# Designing a minibinder against an acyl-CoA thioesterase

How does a small helical protein grip a surface that is both oily and polar? This site on an acyl-CoA thioesterase from Gammaproteobacteria mixes aromatic rings, a proline and a methionine with acidic side chains and loop backbone. Covering the oily groups is favorable, but polar groups that lose their water need new partners.

Target sequence: MAKSKSLLTSHTIEVEVPFFDTDPMGITWHGNYVKYFELVRCALLEKIGYGYRDMANSGFSWPIVDMRVKYVKSSTFFQKINVQATIVEYENRLKIEYRITDKETAVTITKGFTIQVAVDIESGEMCFCSPSILIEKLQP

The starting binder, 68 residues in three helices: MSESERLFEELLRLANEATIKKRGRPLTEEDAADFEANFRAMSHYSDATLVRFIKIGIAKARKWLAEN

The two are predicted to dock like this:
């Protein structure tokens, strides 16, 4: 199976691109899409009860170890975009897929993924299996 | 002051005007600095190229203001 589990958890936020996120041509600067990924990732993790504060309290840091961003179409200031994150793998790695669409047309603007791994804060060791606390949060 | 710098000052003024119209408040000092940093990050372009880019942004901002 391409995914370790068939259950998917997702969340969508709306972002209105501020003027200052654009370059002098009025095009959203490409690095800001990663900022939007982070916003929806934080919201999704809070939704399941395992936000970054919860992660640290459980004794784990969750560094990003891999990322891809594909820029399909530009966006501009004051454009309303839907930023969606979906957890697609969680048992050994936390893989989150992202899709950013225009709110009005649903045209894809940006897509990508991040992969995070659990690292025990005290030992500094990477976990081969995700901590049970994450797995429990993603079970109904 | 270079032509691109003068045009960027106009673009920043338009950005502030548009932000007031859209959100009811001006750009904060931090937001304005972030926007200026986007311009400064383009320092590898010639002044003539920057002028062309900024004129595009100005046209977009003016169009938005006229429509809203």

Every structure here is computed, and every outcome is a judgment of the modelled interface rather than a measurement. Each candidate makes its swaps in the best binder design so far and is compared with it.

## Phenylalanine 39 to arginine, isoleucine 54 to threonine

Should these swaps be avoided?

Prediction: No, they boost binding. In helix 2, Arg39 rests on target Pro24 as the ring did, probably using its hydrocarbon stem, while position 54 in helix 3 still only grazes that proline. Binder Phe35 and Asn38 gain contact with target Thr22, and Asn38 also with Trp29, suggesting that helix 2 settles more closely. Both swaps carry forward, with the credit unresolved.

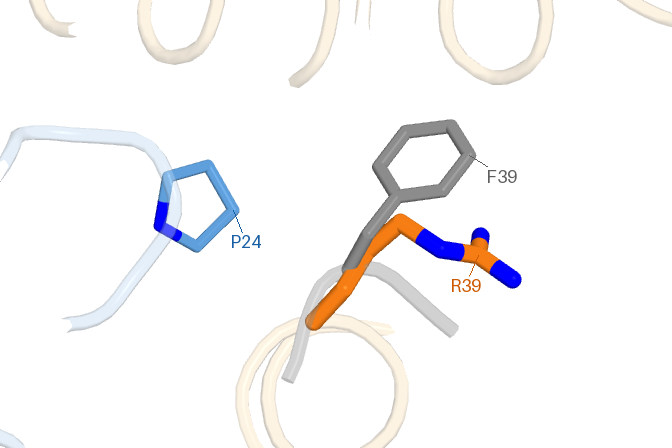
Phenylalanine 39 to arginine beside target Pro24, with the old side chain gray, the new one orange and the target blue. Only one of the repeated predictions is pictured each time, with dashes for its possible hydrogen bonds; the text goes by what most predictions agree on, which may be fewer bonds.

## Arginine 23 to tyrosine, aspartate 31 to asparagine

What does this pair do to affinity?

Prediction: It leaves it about unchanged. In helix 1, Arg23 forms a salt bridge and a backbone hydrogen bond with target Glu16 and touches Pro18. Tyr23 instead hydrogen-bonds to Glu16 and leans on target Phe78, apparently an even trade. Position 31 stays against target Phe20. Neither swap is kept.

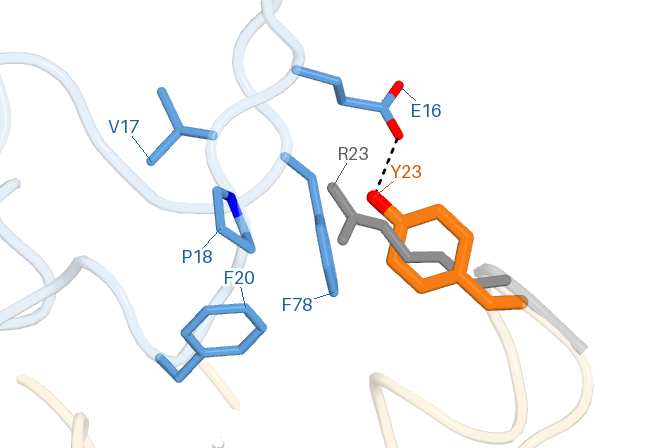
Arginine 23 to tyrosine among target Glu16, Pro18, Phe20 and Phe78.

## Aspartate 31 to serine, asparagine 38 to threonine

Is this candidate beneficial, detrimental or neutral?

Prediction: Strongly detrimental. Ser31 still meets target Phe20, but Thr38 loses the hydrogen bonds that Asn38 makes to the backbone of target Phe20 and Thr22, touching Asp23 and Trp29 instead. Neighboring binder contacts also fall away. Threonine is probably too short to replace the amide.

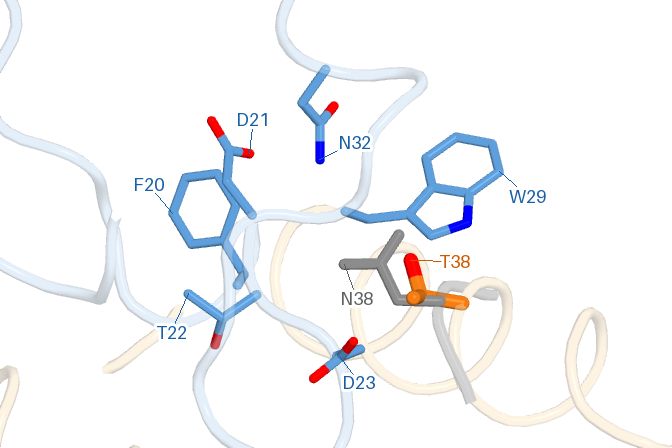
Asparagine 38 to threonine near target Phe20, Thr22, Asp23 and Trp29.

## Aspartate 31 to glutamate, phenylalanine 53 to tyrosine

Suppose both swaps are introduced. What happens to binding?

Prediction: Probably little change. Glu31 stays on target Phe20, and in helix 3, Tyr53 keeps a ring against target Met25. Binder Leu27 gains contact with Phe20, while binder Gly57 loses a backbone hydrogen bond to target Pro24. The best design so far stands.

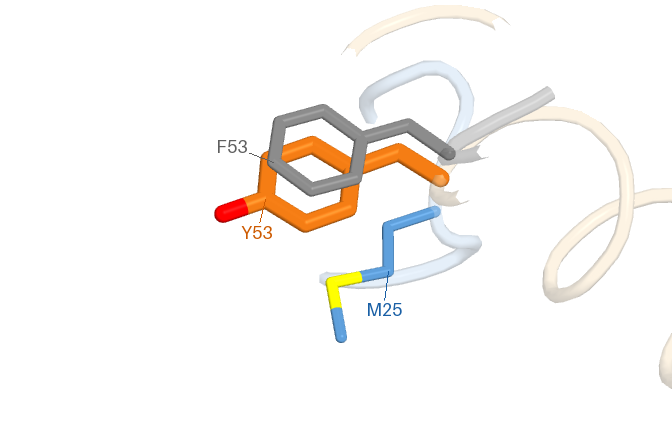
Phenylalanine 53 to tyrosine against target Met25.

## Alanine 18 to aspartate, phenylalanine 53 to tyrosine

Is this a pair to avoid?

Prediction: Yes, binding drops sharply, and no reliable bound arrangement emerges. Since Tyr53 was just tolerated, suspicion falls on Asp18. Binder Ala18 nestles against target Phe19 and Phe78, where a carboxylate would lose water without finding a partner.

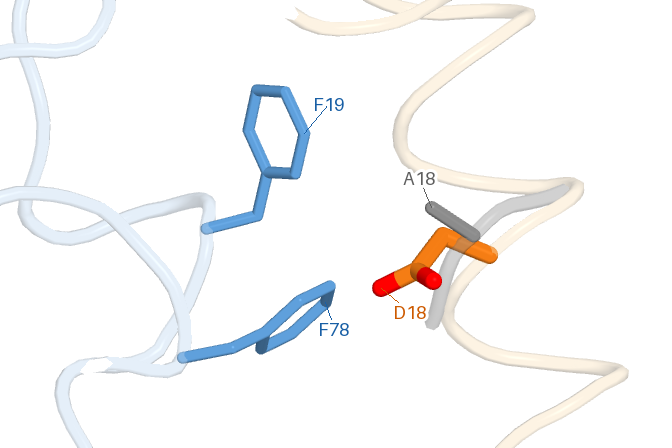
Alanine 18 to aspartate, laid onto the earlier design's pose, beside target Phe19 and Phe78.

## Arginine 23 to asparagine, phenylalanine 35 to valine

How does affinity respond?

Prediction: It falls steeply. Asn23 gives up arginine's bonds to target Glu16 and finds no lasting contact. Binder Phe35 spans target Phe19, Phe20 and Thr22, whereas the smaller valine reaches only Phe20. Both losses plausibly contribute.

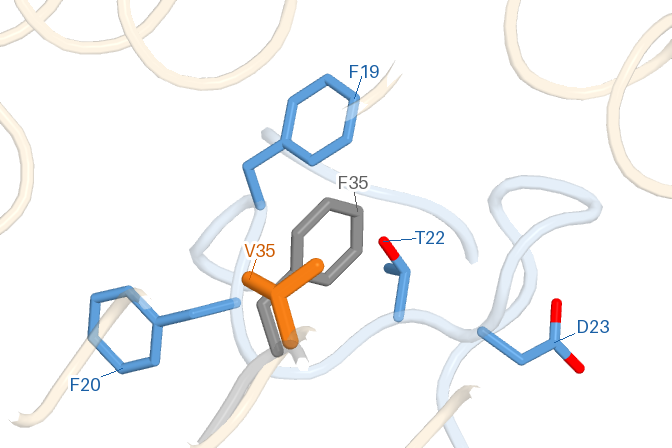
Phenylalanine 35 to valine near target Phe19, Phe20 and Thr22.

## Alanine 41 to leucine, alanine 61 to leucine

Which label fits: beneficial, detrimental or neutral?

Prediction: Detrimental, by a wide margin. Leu41 stays on target Trp29, and Leu61 adds target Phe77 to alanine's contact with Phe19. Yet binder Phe8, Ala18 and Asn38 lose their respective contacts with target Pro24, Phe19 and Thr22. Extra bulk may prop the surfaces apart.

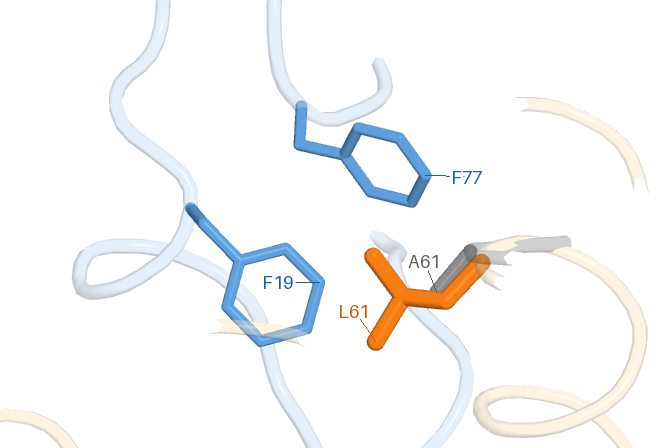
Alanine 61 to leucine beside target Phe19 and Phe77.

## Threonine 19 to serine, lysine 22 to methionine

If these swaps go in, what becomes of binding?

Prediction: It probably weakens greatly, and the binder cannot be placed with confidence. In helix 1, Thr19 only brushes target Phe19 and Phe78, while Lys22 lies on Phe78 and pairs with target Glu16. Methionine cannot form that salt bridge, though serine may share the blame.

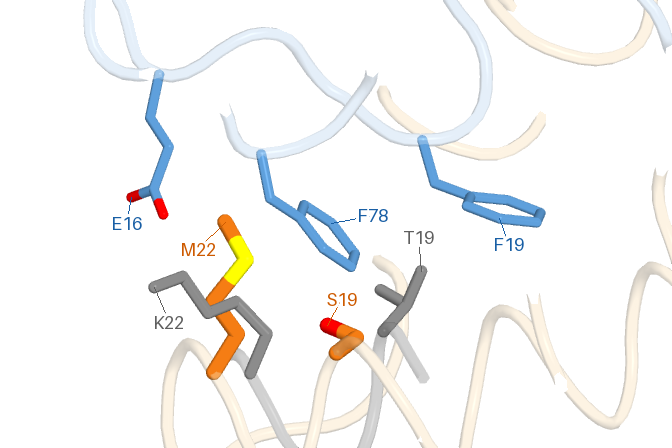
Lysine 22 to methionine and threonine 19 to serine near target Glu16, Phe19 and Phe78.

## Arginine 23 to glutamine, alanine 61 to arginine

Should a designer steer clear of these swaps?

Prediction: Yes, binding drops a long way, leaving the docking uncertain. Gln23 removes a charge that pairs with target Glu16, and Arg61 puts a long, charged chain where alanine meets target Phe19. Since uncharged tyrosine is tolerated at 23, crowding at 61 is a reasonable suspect.

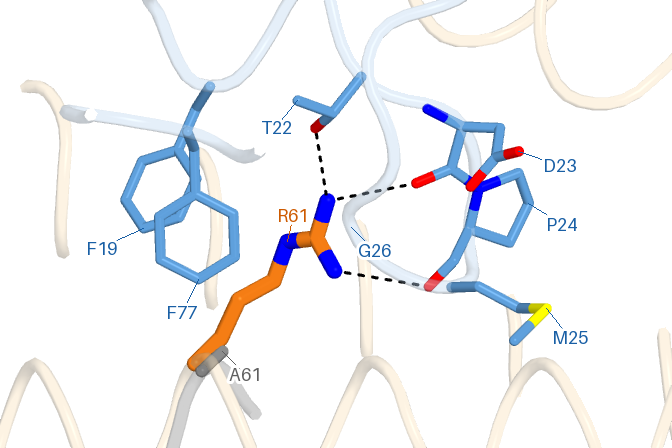
Alanine 61 to arginine near target Phe19, Pro24, Met25 and Phe77.

## Phenylalanine 35 to tyrosine, arginine 39 to lysine

What do these swaps do to affinity?

Prediction: They lower it greatly. Tyr35 still covers target Phe19, Phe20 and Thr22, and Lys39 still touches target Pro24, so the contacts do not explain the drop. Burying tyrosine's hydroxyl is one possible cost.

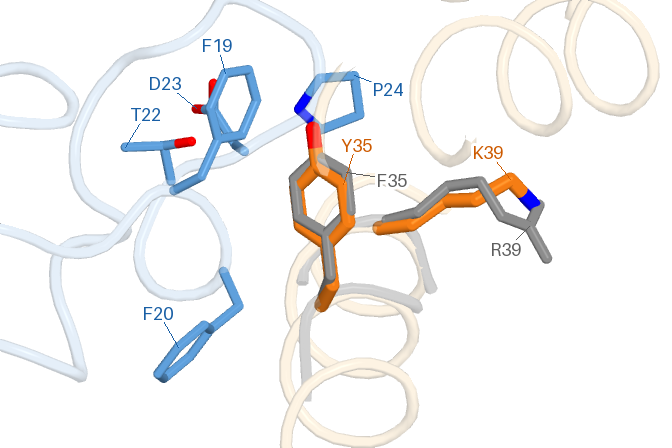
Phenylalanine 35 to tyrosine and arginine 39 to lysine near target Phe19, Phe20, Thr22 and Pro24.

## Lysine 22 to methionine, phenylalanine 53 to leucine

Would you call this beneficial, detrimental or neutral?

Prediction: Detrimental. Met22 touches target Glu16 and Phe78, but the salt bridge is gone. Leu53 stays on target Met25 without the ring face that methionine's sulfur often favors. Either change could matter.

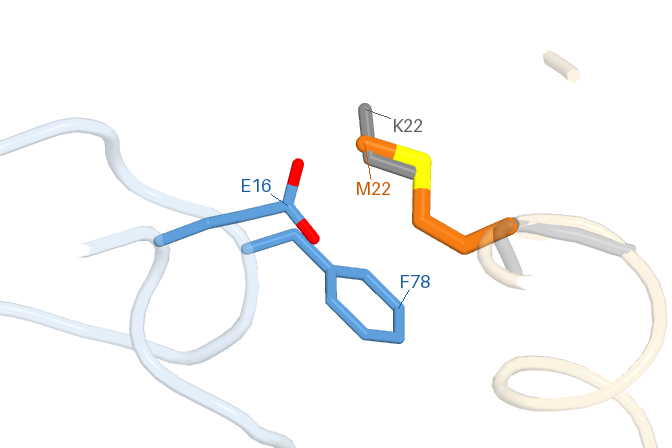
Lysine 22 to methionine beside target Glu16 and Phe78.

## Lysine 22 to asparagine, lysine 60 to threonine

Suppose the binder takes these swaps. How does binding fare?

Prediction: It probably weakens. Asn22 keeps contact with target Phe78 but trades the Glu16 salt bridge for a hydrogen bond. In helix 3, Thr60 still touches target Phe77 but loses lysine's hydrogen bond to the backbone of target Met25. Both lysines seem useful for their reach and polar tips.

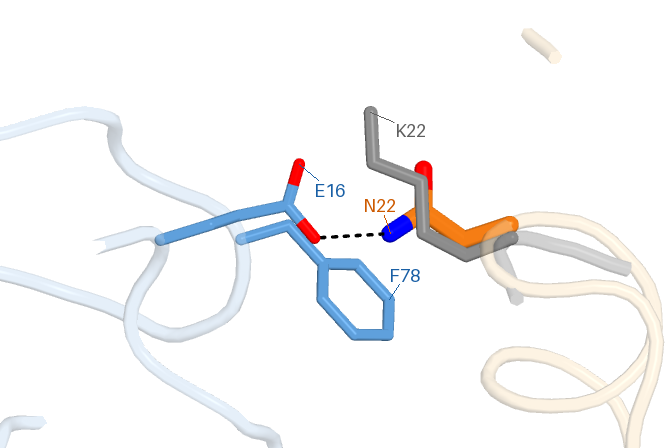
Lysine 22 to asparagine beside target Glu16 and Phe78.

## Phenylalanine 8 to tyrosine, alanine 61 to methionine

Are these swaps best avoided?

Prediction: Yes, binding drops heavily, with no dependable model of the complex. Binder Phe8 rests on target Pro24, and Ala61 on target Phe19. Every larger residue tried at 61 accompanies a steep loss, suggesting a tight space, although each comes with a second swap.

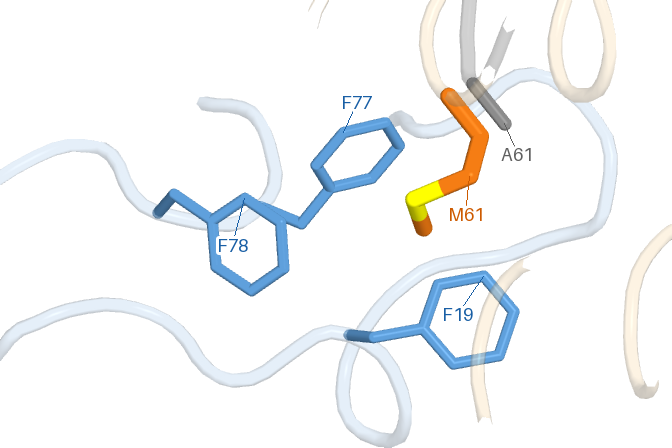
Alanine 61 to methionine near target Phe19, Phe77 and Phe78.

## Arginine 23 to leucine, threonine 54 to serine

What is the effect on affinity?

Prediction: It goes down. Leu23 cannot hydrogen-bond to target Glu16 through its side chain and makes no stable contact, the likelier cause. Ser54 skims target Pro24 as threonine does, though binder Phe8 slips off that proline.

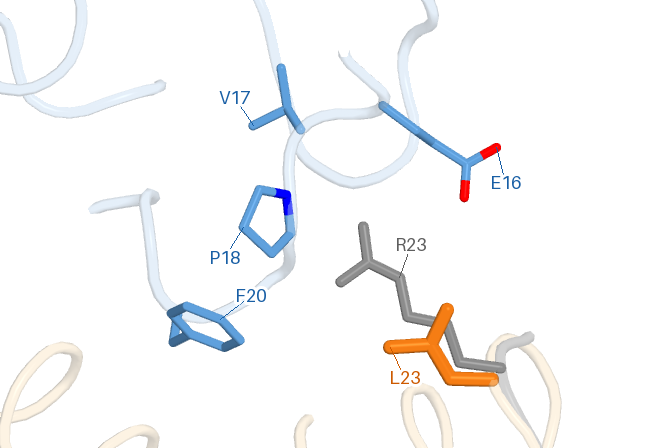
Arginine 23 to leucine near target Glu16, Pro18 and Phe20.

## Lysine 22 to arginine, phenylalanine 53 to tyrosine

Beneficial, detrimental or neutral?

Prediction: Neutral. Arg22 preserves the salt bridge to target Glu16 and the contact with Phe78, though it approaches the like charge of target Lys80. Tyr53 again lies on target Met25. The essential chemistry seems intact, and the best design so far stands.

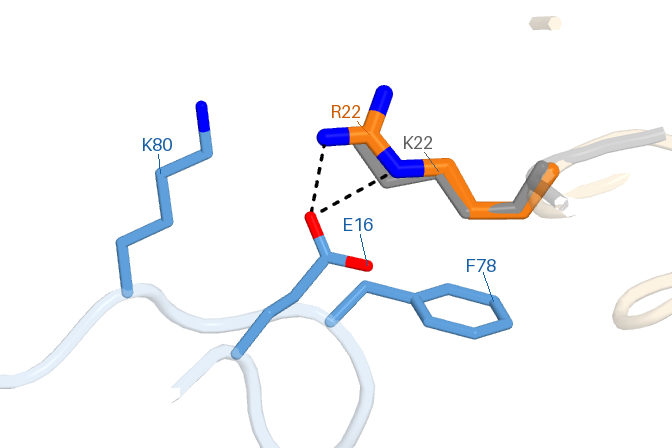
Lysine 22 to arginine among target Glu16, Phe78 and Lys80.

## Phenylalanine 35 to tyrosine, phenylalanine 53 to leucine

Imagine introducing this pair. What happens to binding?

Prediction: It likely weakens. Tyr35 retains target Phe19, Phe20 and Thr22, and Leu53 retains target Met25, so the contacts offer no explanation. Each swap also appears in an earlier weakened candidate, but neither is tested alone.

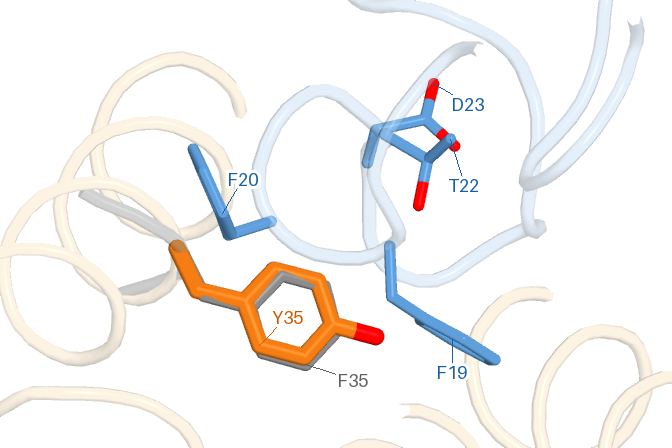
Phenylalanine 35 to tyrosine near target Phe19, Phe20 and Thr22.

## Arginine 23 to tyrosine, leucine 27 to phenylalanine

Should this combination be avoided?

Prediction: No, it boosts binding. Tyr23 replaces the salt bridge with a hydrogen bond to target Glu16 and lies against both Glu16 and Phe78. In the binder's loop, Leu27 scarcely reaches target Phe20, but Phe27 covers Phe19 and Phe20. Binder Phe35 loses target Thr22. Tyr23 was neutral alongside Asn31, so the loop's new ring may supply the gain, alone or with the tyrosine. Both swaps carry forward.

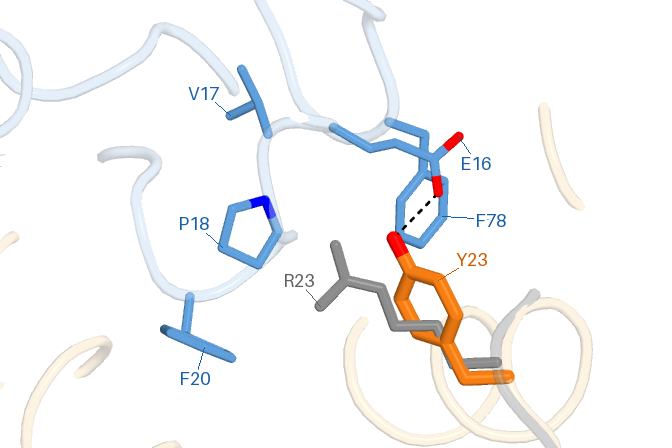
Arginine 23 to tyrosine among target Glu16, Pro18, Phe20 and Phe78.

## Lysine 22 to tyrosine, phenylalanine 35 to valine

Where do these swaps take affinity?

Prediction: Sharply down. Tyr22 touches target Phe78 and hydrogen-bonds to Glu16, but the salt bridge disappears and binder Tyr23 loses its own hold on Glu16. The tyrosines may compete. Val35 again gives up target Phe19, keeping only Phe20.

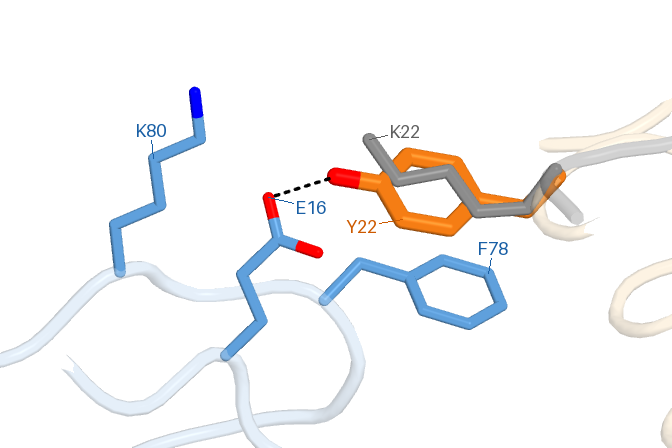
Lysine 22 to tyrosine among target Glu16, Phe78 and Lys80.

## Leucine 11 to phenylalanine, phenylalanine 27 to glycine

Is this pair beneficial, detrimental or neutral?

Prediction: Neutral. Gly27 surrenders nearly all of the ring's contact with target Phe19 and Phe20, and binder Tyr23 no longer lies against target Glu16. However, Phe11 adds target Phe19 to leucine's contact with Pro24, and binder Ala15, Asn16 and Thr19 now reach target Phe20. Helix 1 seems to compensate for the loop. Neither swap is kept.

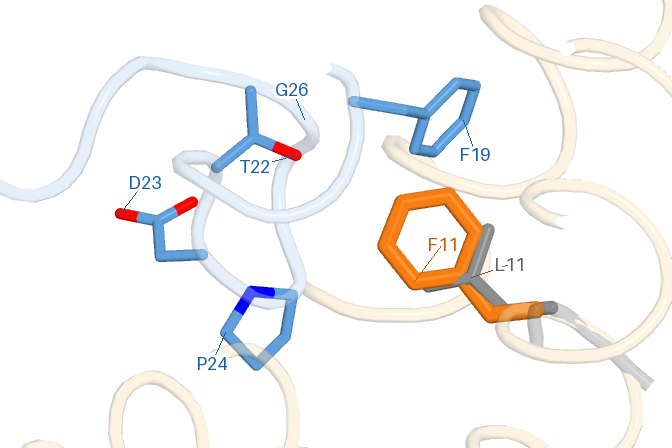
Leucine 11 to phenylalanine near target Phe19 and Pro24.

## The resulting design

The best design overall combines arginine 23 to tyrosine, leucine 27 to phenylalanine, phenylalanine 39 to arginine and isoleucine 54 to threonine. It is predicted to bind far better than the start, with a confidently modelled interface.

Its sequence: MSESERLFEELLRLANEATIKKYGRPFTEEDAADFEANRRAMSHYSDATLVRFTKIGIAKARKWLAEN

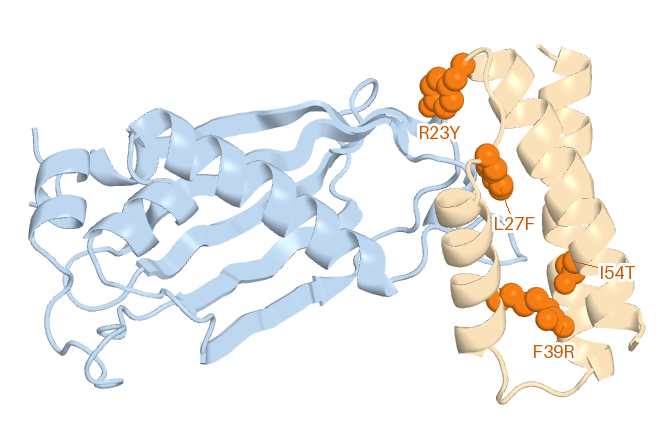
The final complex, with the target pale blue, the binder pale orange and side chains that differ from the start as orange spheres.

## What this target wants

Because the swaps come in pairs, lessons about single positions are inferences. The predictions favor covering target Phe19 and Phe20 with binder Phe35 and further nonpolar surface, such as Phe27. They favor small alanines at binder positions 18 and 61, where the helices approach the target's rings, and phenylalanine or tyrosine at 53 against target Met25. Binder Phe8, Leu11, Arg39 and Met42 surround target Pro24, while Trp64 covers target Phe77 and Phe78.

For polar contacts, they favor lysine or arginine at binder 22 and tyrosine or arginine at 23, facing target Glu16, with Asn38 and Lys60 bonding to the target's backbone. Binder position 31 tolerates aspartate, asparagine or glutamate.

The predictions argue against charge at 18, bulk at 61, valine or tyrosine at 35, leucine at 53, an uncharged residue at 22, and side chains at 23, 38 or 60 that cannot bond to their polar partners.